Client: My target, a bacterial RimJ/RimL family N-acetyltransferase, has a helix bearing a tyrosine right beside an asparagine. I'd like to go through some edits to a 64-residue minibinder against this protein.

The target sequence is: MIIETERLILRQFTIDDLKALAPILADREVMRFSLNGPYSREKTEQFIRRCLDNYLKRGTGLLALIHKGDDKLIGYCGIVIQEIDGEELPEVGYRLDPSYWGRGLATEAAAAAADYGFYNLGFPCLISIIEEENTASIRVAEKNGFVYGKDAVFMGQVPVRIYSKRLKEPAR

The starting binder is: MRLIALDAQIVRRKGRDMFVHNGIKIEVEVLSIEEIDGIPYRRARLGKQIIYYDIEEKRAYRPE

Computed backbone of the complex, before any changes:
Amino acid sequence: MIIETERLILRQFTIDDLKALAPILADREVMRFSLNGPYSREKTEQFIRRCLDNYLKRGTGLLALIHKGDDKLIGYCGIVIQEIDGEELPEVGYRLDPSYWGRGLATEAAAAAADYGFYNLGFPCLISIIEEENTASIRVAEKNGFVYGKDAVFMGQVPVRIYSKRLKEPAR
Amino acid sequence: MRLIALDAQIVRRKGRDMFVHNGIKIEVEVLSIEEIDGIPYRRARLGKQIIYYDIEEKRAYRPE
Repeated sequence: MIIETERLILRQFTIDDLKALAPILADREVMRFSLNGPYSREKTEQFIRRCLDNYLKRGTGLLALIHKGDDKLIGYCGIVIQEIDGEELPEVGYRLDPSYWGRGLATEAAAAAADYGFYNLGFPCLISIIEEENTASIRVAEKNGFVYGKDAVFMGQVPVRIYSKRLKEPAR
Repeated sequence: MRLIALDAQIVRRKGRDMFVHNGIKIEVEVLSIEEIDGIPYRRARLGKQIIYYDIEEKRAYRPE
């Protein structure tokens, strides 16, 4: 399964992606808003193996994010099932190599993840979970038509905003 | 069966059919050809969903 945008390809991970992904998830700025901070190589391997398991068991997950022009893995993007206020909801999640920031690629990736969630996975509504201080992620969500819905506490301790988007269907 | 138009098109690229929405392309898997109200459609899997289309018309539909 392949998802393609103007500049990006989203595809399932393979274990061979570890070499390219590990330095990205080890970066402190990439993982600034992560509860667990930067990943070791071993934790990145575990992350990839969890993605592989989710593809097999659920048909869902986070995808390898490939920059077409550079033919290079630059991060990940896709759908993560999260629990918010007792309800399981599909979240758009992404992380990009810092050398690719500031080019609209996060917005482009998140748009592709949203279409993946809506059309491939069949979810009628998607969310983004964003700390108030993460203004870049708020802007990405807003550019993709996500709308602020409510405040929540994520993972027991982190105050966050929940943005949401519903699938809009065309006239018959 | 009633079909609902999607805000998307189908294009063929390198021998593969792609569901296209706002420039975002997702590969589909053709399963069969099915006649609906006298019109032949390709029935295809888009991930967990089933869609219908005619490649010449380039319009995609879902079942209601």

Consultant: All the structures and outcomes here are computed, and none is measured. The starting binder has no reliable pose on the target. Each step is compared with the incumbent, the best design up to that point.

Client: After H21R and G47H, does the binder bind the target more or less avidly?

Consultant: Less avidly, the prediction suggests. Binder His21, on the third strand, becomes a longer, positively charged arginine, and the flexible loop residue Gly47 gains a ring. Neither version docks convincingly, so contacts can't explain the drop.

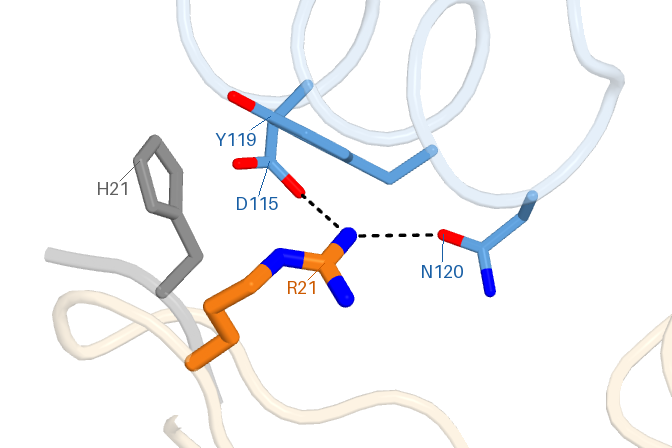
H21R near target Asp115, Tyr119 and Asn120, with the old side chain gray, the new one orange and target residues blue. The close-ups each come from a single predicted structure, whose polar contacts are dashed; a bond that most other predictions lack is treated as absent in the text.

Client: What's your verdict on I24F with Q49V: a help, a hindrance, or neither?

Consultant: A predicted hindrance. The fourth strand gains an aromatic ring at position 24, and the seventh loses a hydrogen-bonding amide at 49. The pose remains uncertain, and I can't separate the two effects.

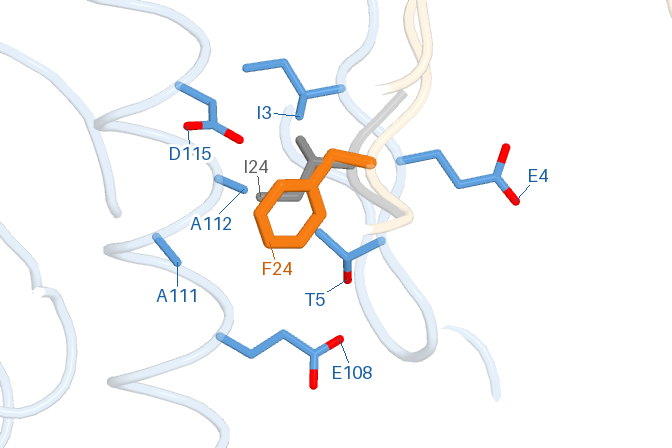
I24F with target residues including Ala111, Ala112 and Asp115.

Client: I only have budget for variants that improve binding. Does G23P with K48R qualify?

Consultant: It doesn't; predicted binding goes down. Both edits are in binder loops. Proline restricts the backbone where glycine left it free, while arginine keeps lysine's charge. There is still no trustworthy interface to interpret.

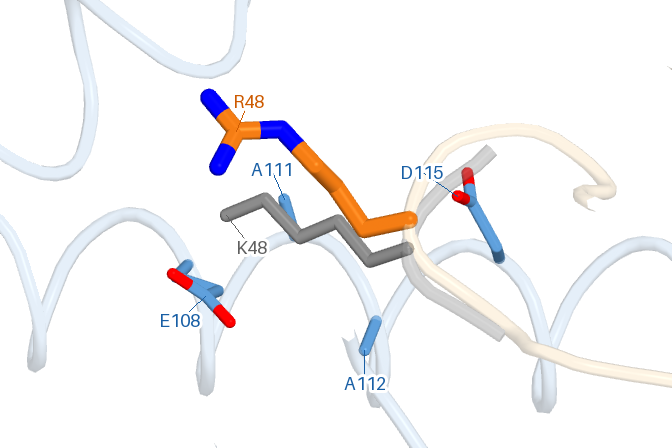
K48R near target Glu108, Ala111, Ala112 and Asp115, with the old binder laid onto the new pose.

Client: Do D7I and I26F make it bind more or less avidly?

Consultant: Less avidly, according to the model. A loop loses its acid at position 7, and the fourth strand gets a larger hydrophobic side chain at 26. The added hydrophobicity brings no settled pose.

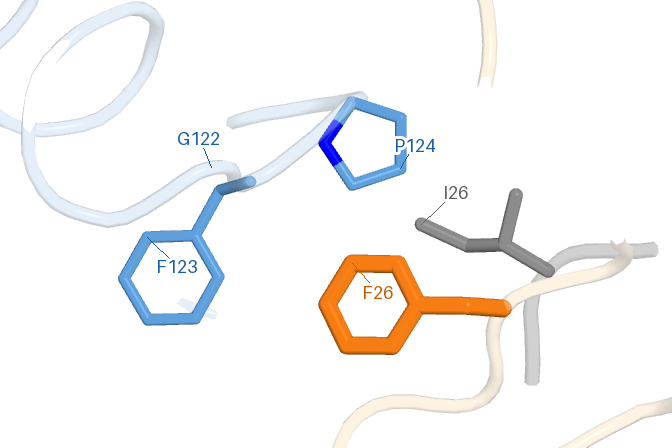
I26F near target Gly122, Phe123 and Pro124, with the old binder laid onto the new pose.

Client: Is I4Y with K48H a help or a hindrance?

Consultant: Neither, really; computed binding is about the same. Contacts do appear, though. Binder His48 hydrogen-bonds to the backbone of target Arg58 and Leu121, rests against Leu121, and makes a backbone-to-backbone bond with Asn120. Tyr4, on the first strand, finds no lasting partner. None of this brings a gain, so the starting design remains the incumbent.

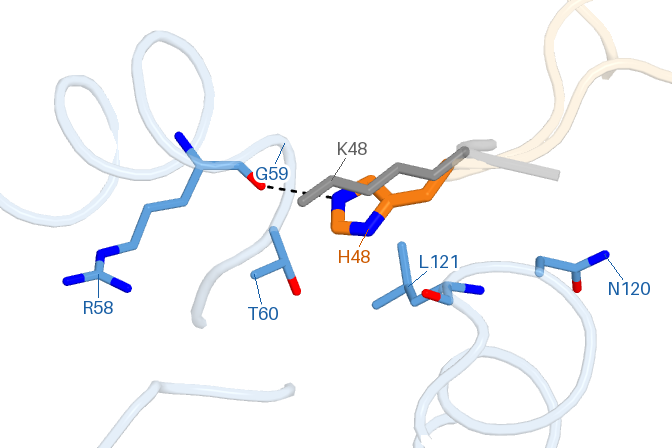
K48H with target residues including Arg58, Asn120 and Leu121.

Client: Does E27Q with L46F earn a place in my budget?

Consultant: It does; predicted binding goes up, and both edits are kept. The binder now has a defined pose. Its Gln27, on the fourth strand, lies against target Ile2 and hydrogen-bonds to that residue's backbone, partly through its own backbone, as paired strands do. Phe46, on the sixth strand, sits against target Tyr119 and Asn120.

A neutral amide can donate a hydrogen bond where glutamate's carboxylate can't, and a ring offers a broad face to a tyrosine. Either could explain the gain, since the edits come together.

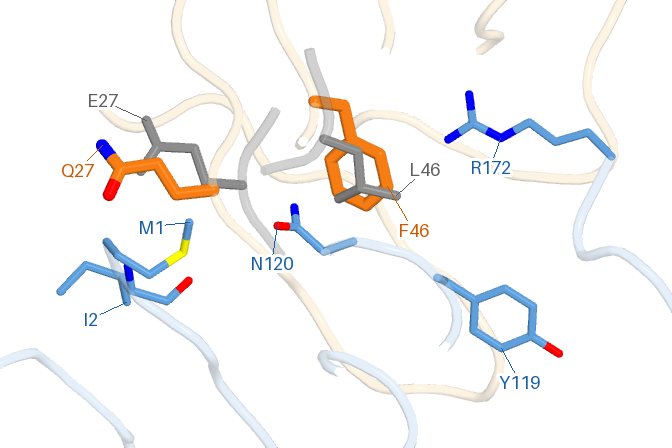
L46F and E27Q with target residues including Ile2, Tyr119 and Asn120.

Client: After I26L and Q49E, is binding stronger or weaker?

Consultant: Much weaker, in the prediction. In the incumbent, binder Ile26 nestles against target Ile3 and Tyr116, and Gln49 grazes Tyr119. The variant has no dependable pose. Leucine's different branching may fit badly, or the new negative charge may be unwelcome beside the helix.

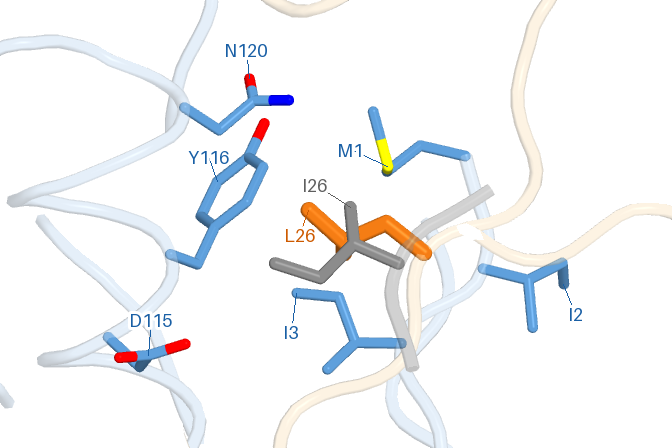
I26L near target Ile3, Asp115 and Tyr116, with the variant laid onto the earlier design's pose.

Client: Could you give me your verdict on A5G with M18W?

Consultant: A large predicted help, and this becomes the incumbent. Binder Trp18, on the third strand, leans on target Ile2 as the methionine did. Position 5, on the first strand, had no steady contact, and as glycine it just brushes Pro170.

More changes elsewhere. Binder Leu6 and Phe19 now meet target Tyr119, and His21 meets Asp115. Binder Arg13 gives up its packing and salt bridge with target Glu4, but also escapes the like charge of Lys68. I infer that the binder settles more fully against the helix, though I can't credit either edit alone.

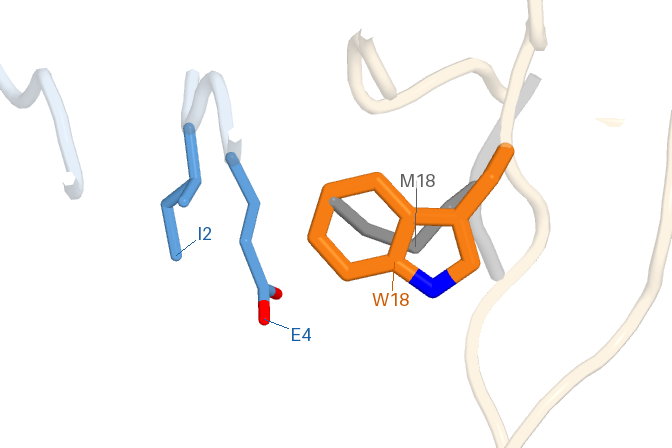
M18W with target Ile2 and Glu4.

Client: Does V28L qualify as an improvement?

Consultant: It doesn't; computed binding falls sharply, and the pose becomes unreliable. Binder Val28 sits in a loop with no steady hold on the target, so contacts don't explain this. Perhaps the larger side chain disturbs the neighboring fourth strand.

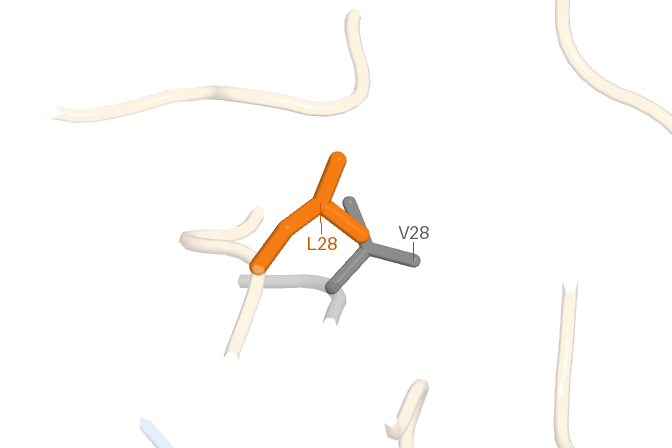
V28L, with no target residue close enough to be drawn.

Client: With R59K and R62E, does it bind more or less avidly?

Consultant: Far less avidly, the model says. Both positions are on the binder's eighth strand. Arg59 hydrogen-bonds to the backbone of target Arg172, and Arg62 forms a salt bridge with Glu169. The variant no longer docks with confidence. Putting an acid opposite Glu169 is the obvious suspect, but lysine's shorter reach at 59 may matter too.

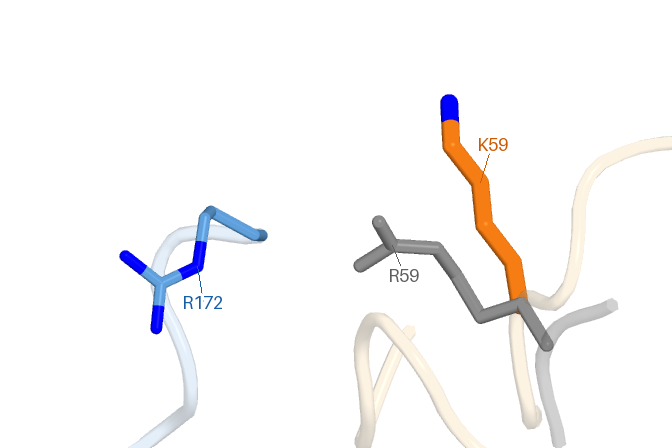
R59K near target Arg172, with the variant laid onto the earlier design's pose.

Client: And F19I: help, hindrance, or neither?

Consultant: A serious hindrance, as modelled. Binder Phe19 presses on target Tyr119 from the third strand, and with isoleucine there the whole pose is in doubt. This edit stands alone, so hydrophobicity is evidently not enough. The position probably needs the ring's reach and flat face.

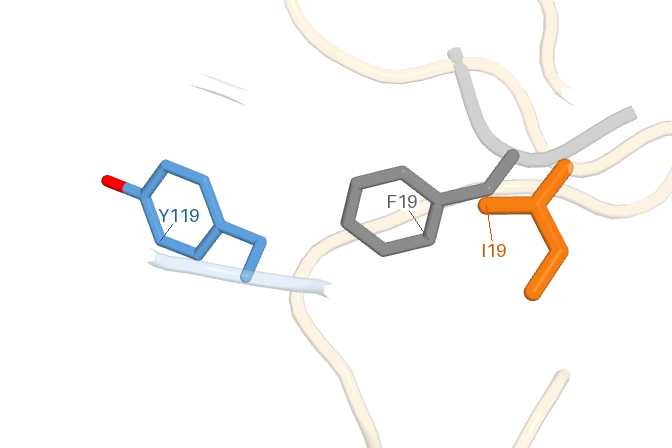
F19I with target Tyr119.

Client: Should my budget cover Q49L?

Consultant: No; predicted binding drops a long way. In the incumbent, binder Gln49 hydrogen-bonds to the backbone of target Tyr119 and Asn120. Leucine is similar in size but has no polar group, and it only skims Tyr119. Binder Leu6 also loses its contact with Tyr119, and Arg62 its salt bridge with Glu169.

The amide seems to fix the binder at the end of the helix, where backbone groups tend to be free for bonding. That fits the earlier losses with valine and glutamate here, although each came with a second edit.

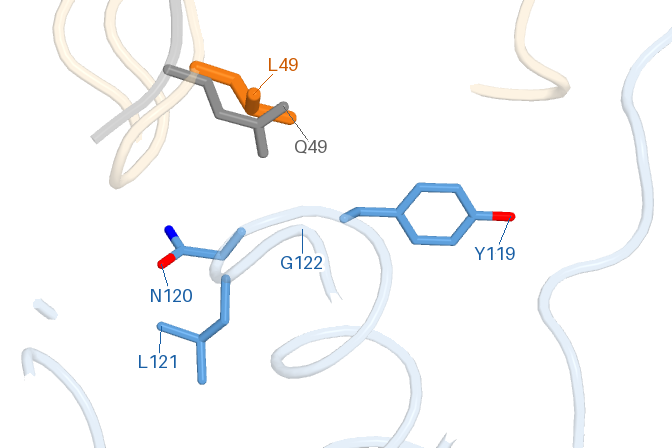
Q49L with target Tyr119, Asn120, Leu121 and Gly122.

Client: After L6K, is binding more avid or less?

Consultant: Much less, by the calculation. Binder Leu6 reaches from a loop to lie on target Tyr119, and with lysine no credible pose remains. A charged, flexible side chain is likely a poor substitute for a compact hydrophobic one against that ring.

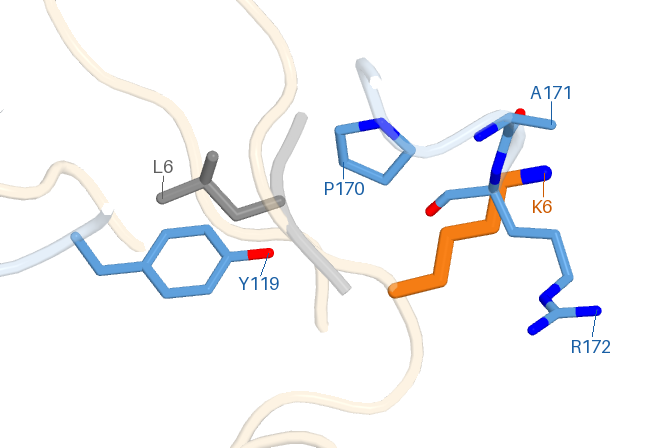
L6K near target Tyr119, Pro170 and Arg172, with the variant laid onto the earlier design's pose.

Client: What's the verdict on L6P with F46Y?

Consultant: A major predicted hindrance. Binder Leu6 and Phe46 both lie against target Tyr119, with Phe46 also touching Asn120, and the variant can't be placed reliably. Proline shortens the side chain and stiffens the loop, while tyrosine adds a hydroxyl that needs room and a partner. Either may be responsible, though the loss agrees with a need for leucine's bulk at 6.

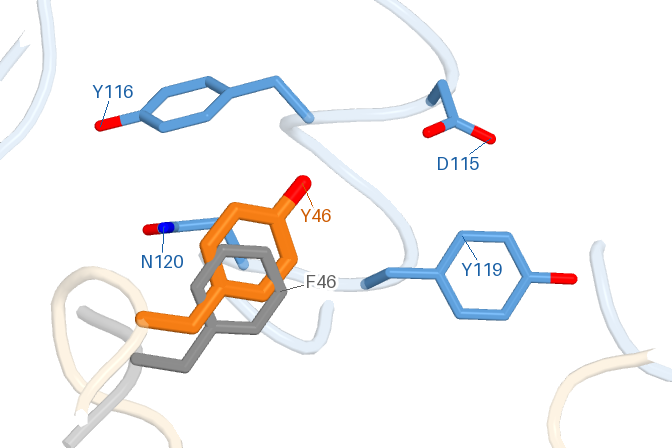
F46Y with target Asp115, Tyr116, Tyr119 and Asn120.

Client: Does I24E with F46P qualify for funding?

Consultant: It doesn't; expected binding goes down steeply, and the pose is uncertain. Binder Ile24 covers target Ala111, Ala112 and Asp115, so glutamate would put a charge on small nonpolar residues and next to another acid. Proline at 46 removes the ring from Tyr119 and Asn120 and may distort the sixth strand. Both are plausible causes.

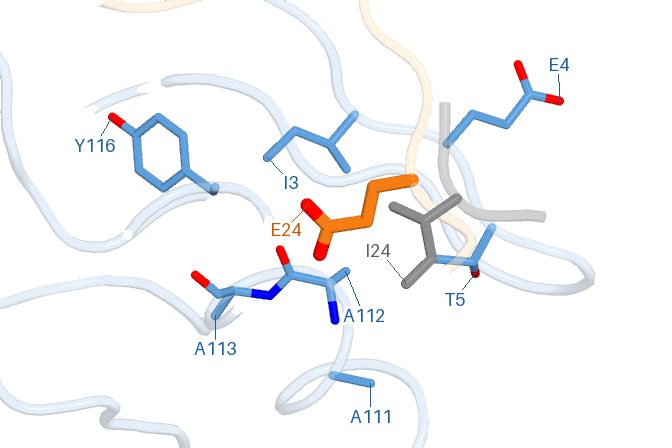
I24E near target Ile3, Ala111, Ala112 and Tyr116, with the variant laid onto the earlier design's pose.

Client: After Y53S, does the binder bind more or less avidly?

Consultant: More avidly, the prediction indicates, so the edit is kept. Binder position 53, on the seventh strand, makes no steady target contact as tyrosine or as serine. The contacts don't account for the gain, which may arise within the binder itself.

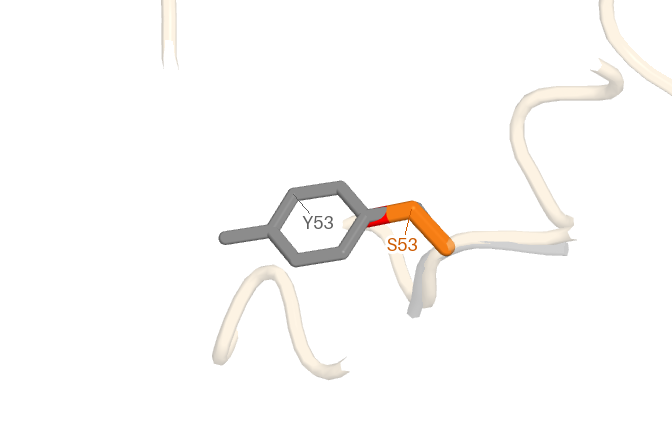
Y53S, with no target residue close enough to be drawn.

Client: Which design comes out best overall?

Consultant: That one, which carries A5G, M18W, E27Q, L46F and Y53S. It is predicted to bind far better than the start, with a confidently modelled interface.

Its sequence is: MRLIGLDAQIVRRKGRDWFVHNGIKIQVEVLSIEEIDGIPYRRARFGKQIIYSDIEEKRAYRPE

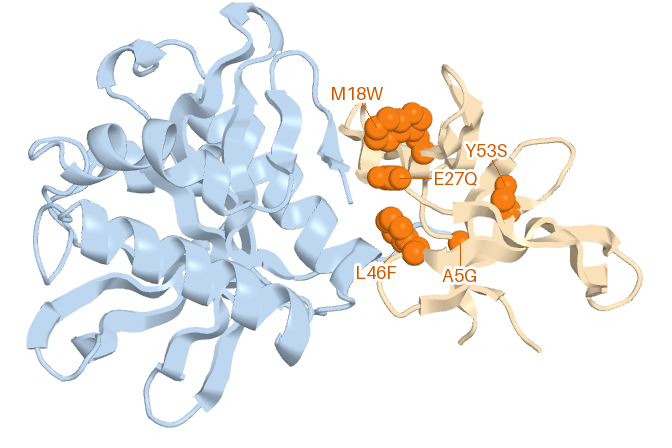
The whole final complex, with the target pale blue, the binder pale orange and side chains that differ from the start as orange spheres.

Client: So what does this target want from a binder?

Consultant: The predictions favor surrounding target Tyr119. Binder Leu6, Phe19 and Phe46 give it hydrophobic cover, with a ring preferred at 19. His21 hydrogen-bonds to Tyr119 and Asp115, and Gln49 supplies an amide for the backbone of Tyr119 and Asn120. Along the same helix, branched hydrophobic side chains appear to suit: Ile24 over Ala111 and Ala112, and Ile26 against Tyr116 and the nearby Ile3.

They also favor pairing with the target's N-terminal strand. Binder Gln27 and Lys25 make backbone bonds with Ile2 and Glu4, and Trp18 rests on Ile2. Positive side chains meet the target's acids, Lys25 with Glu4 and Arg62 with Glu169, while binder Asp7 lies against Pro170.

The clearest things to avoid, from single edits, are lysine at 6, isoleucine at 19, leucine at 49 and leucine at 28, even though position 28 has no steady contact. With less certainty, because they come from paired edits, the predictions also discourage acids at 24, 49 and 62, proline at 6 or 46, and even modest swaps at 26 and 46.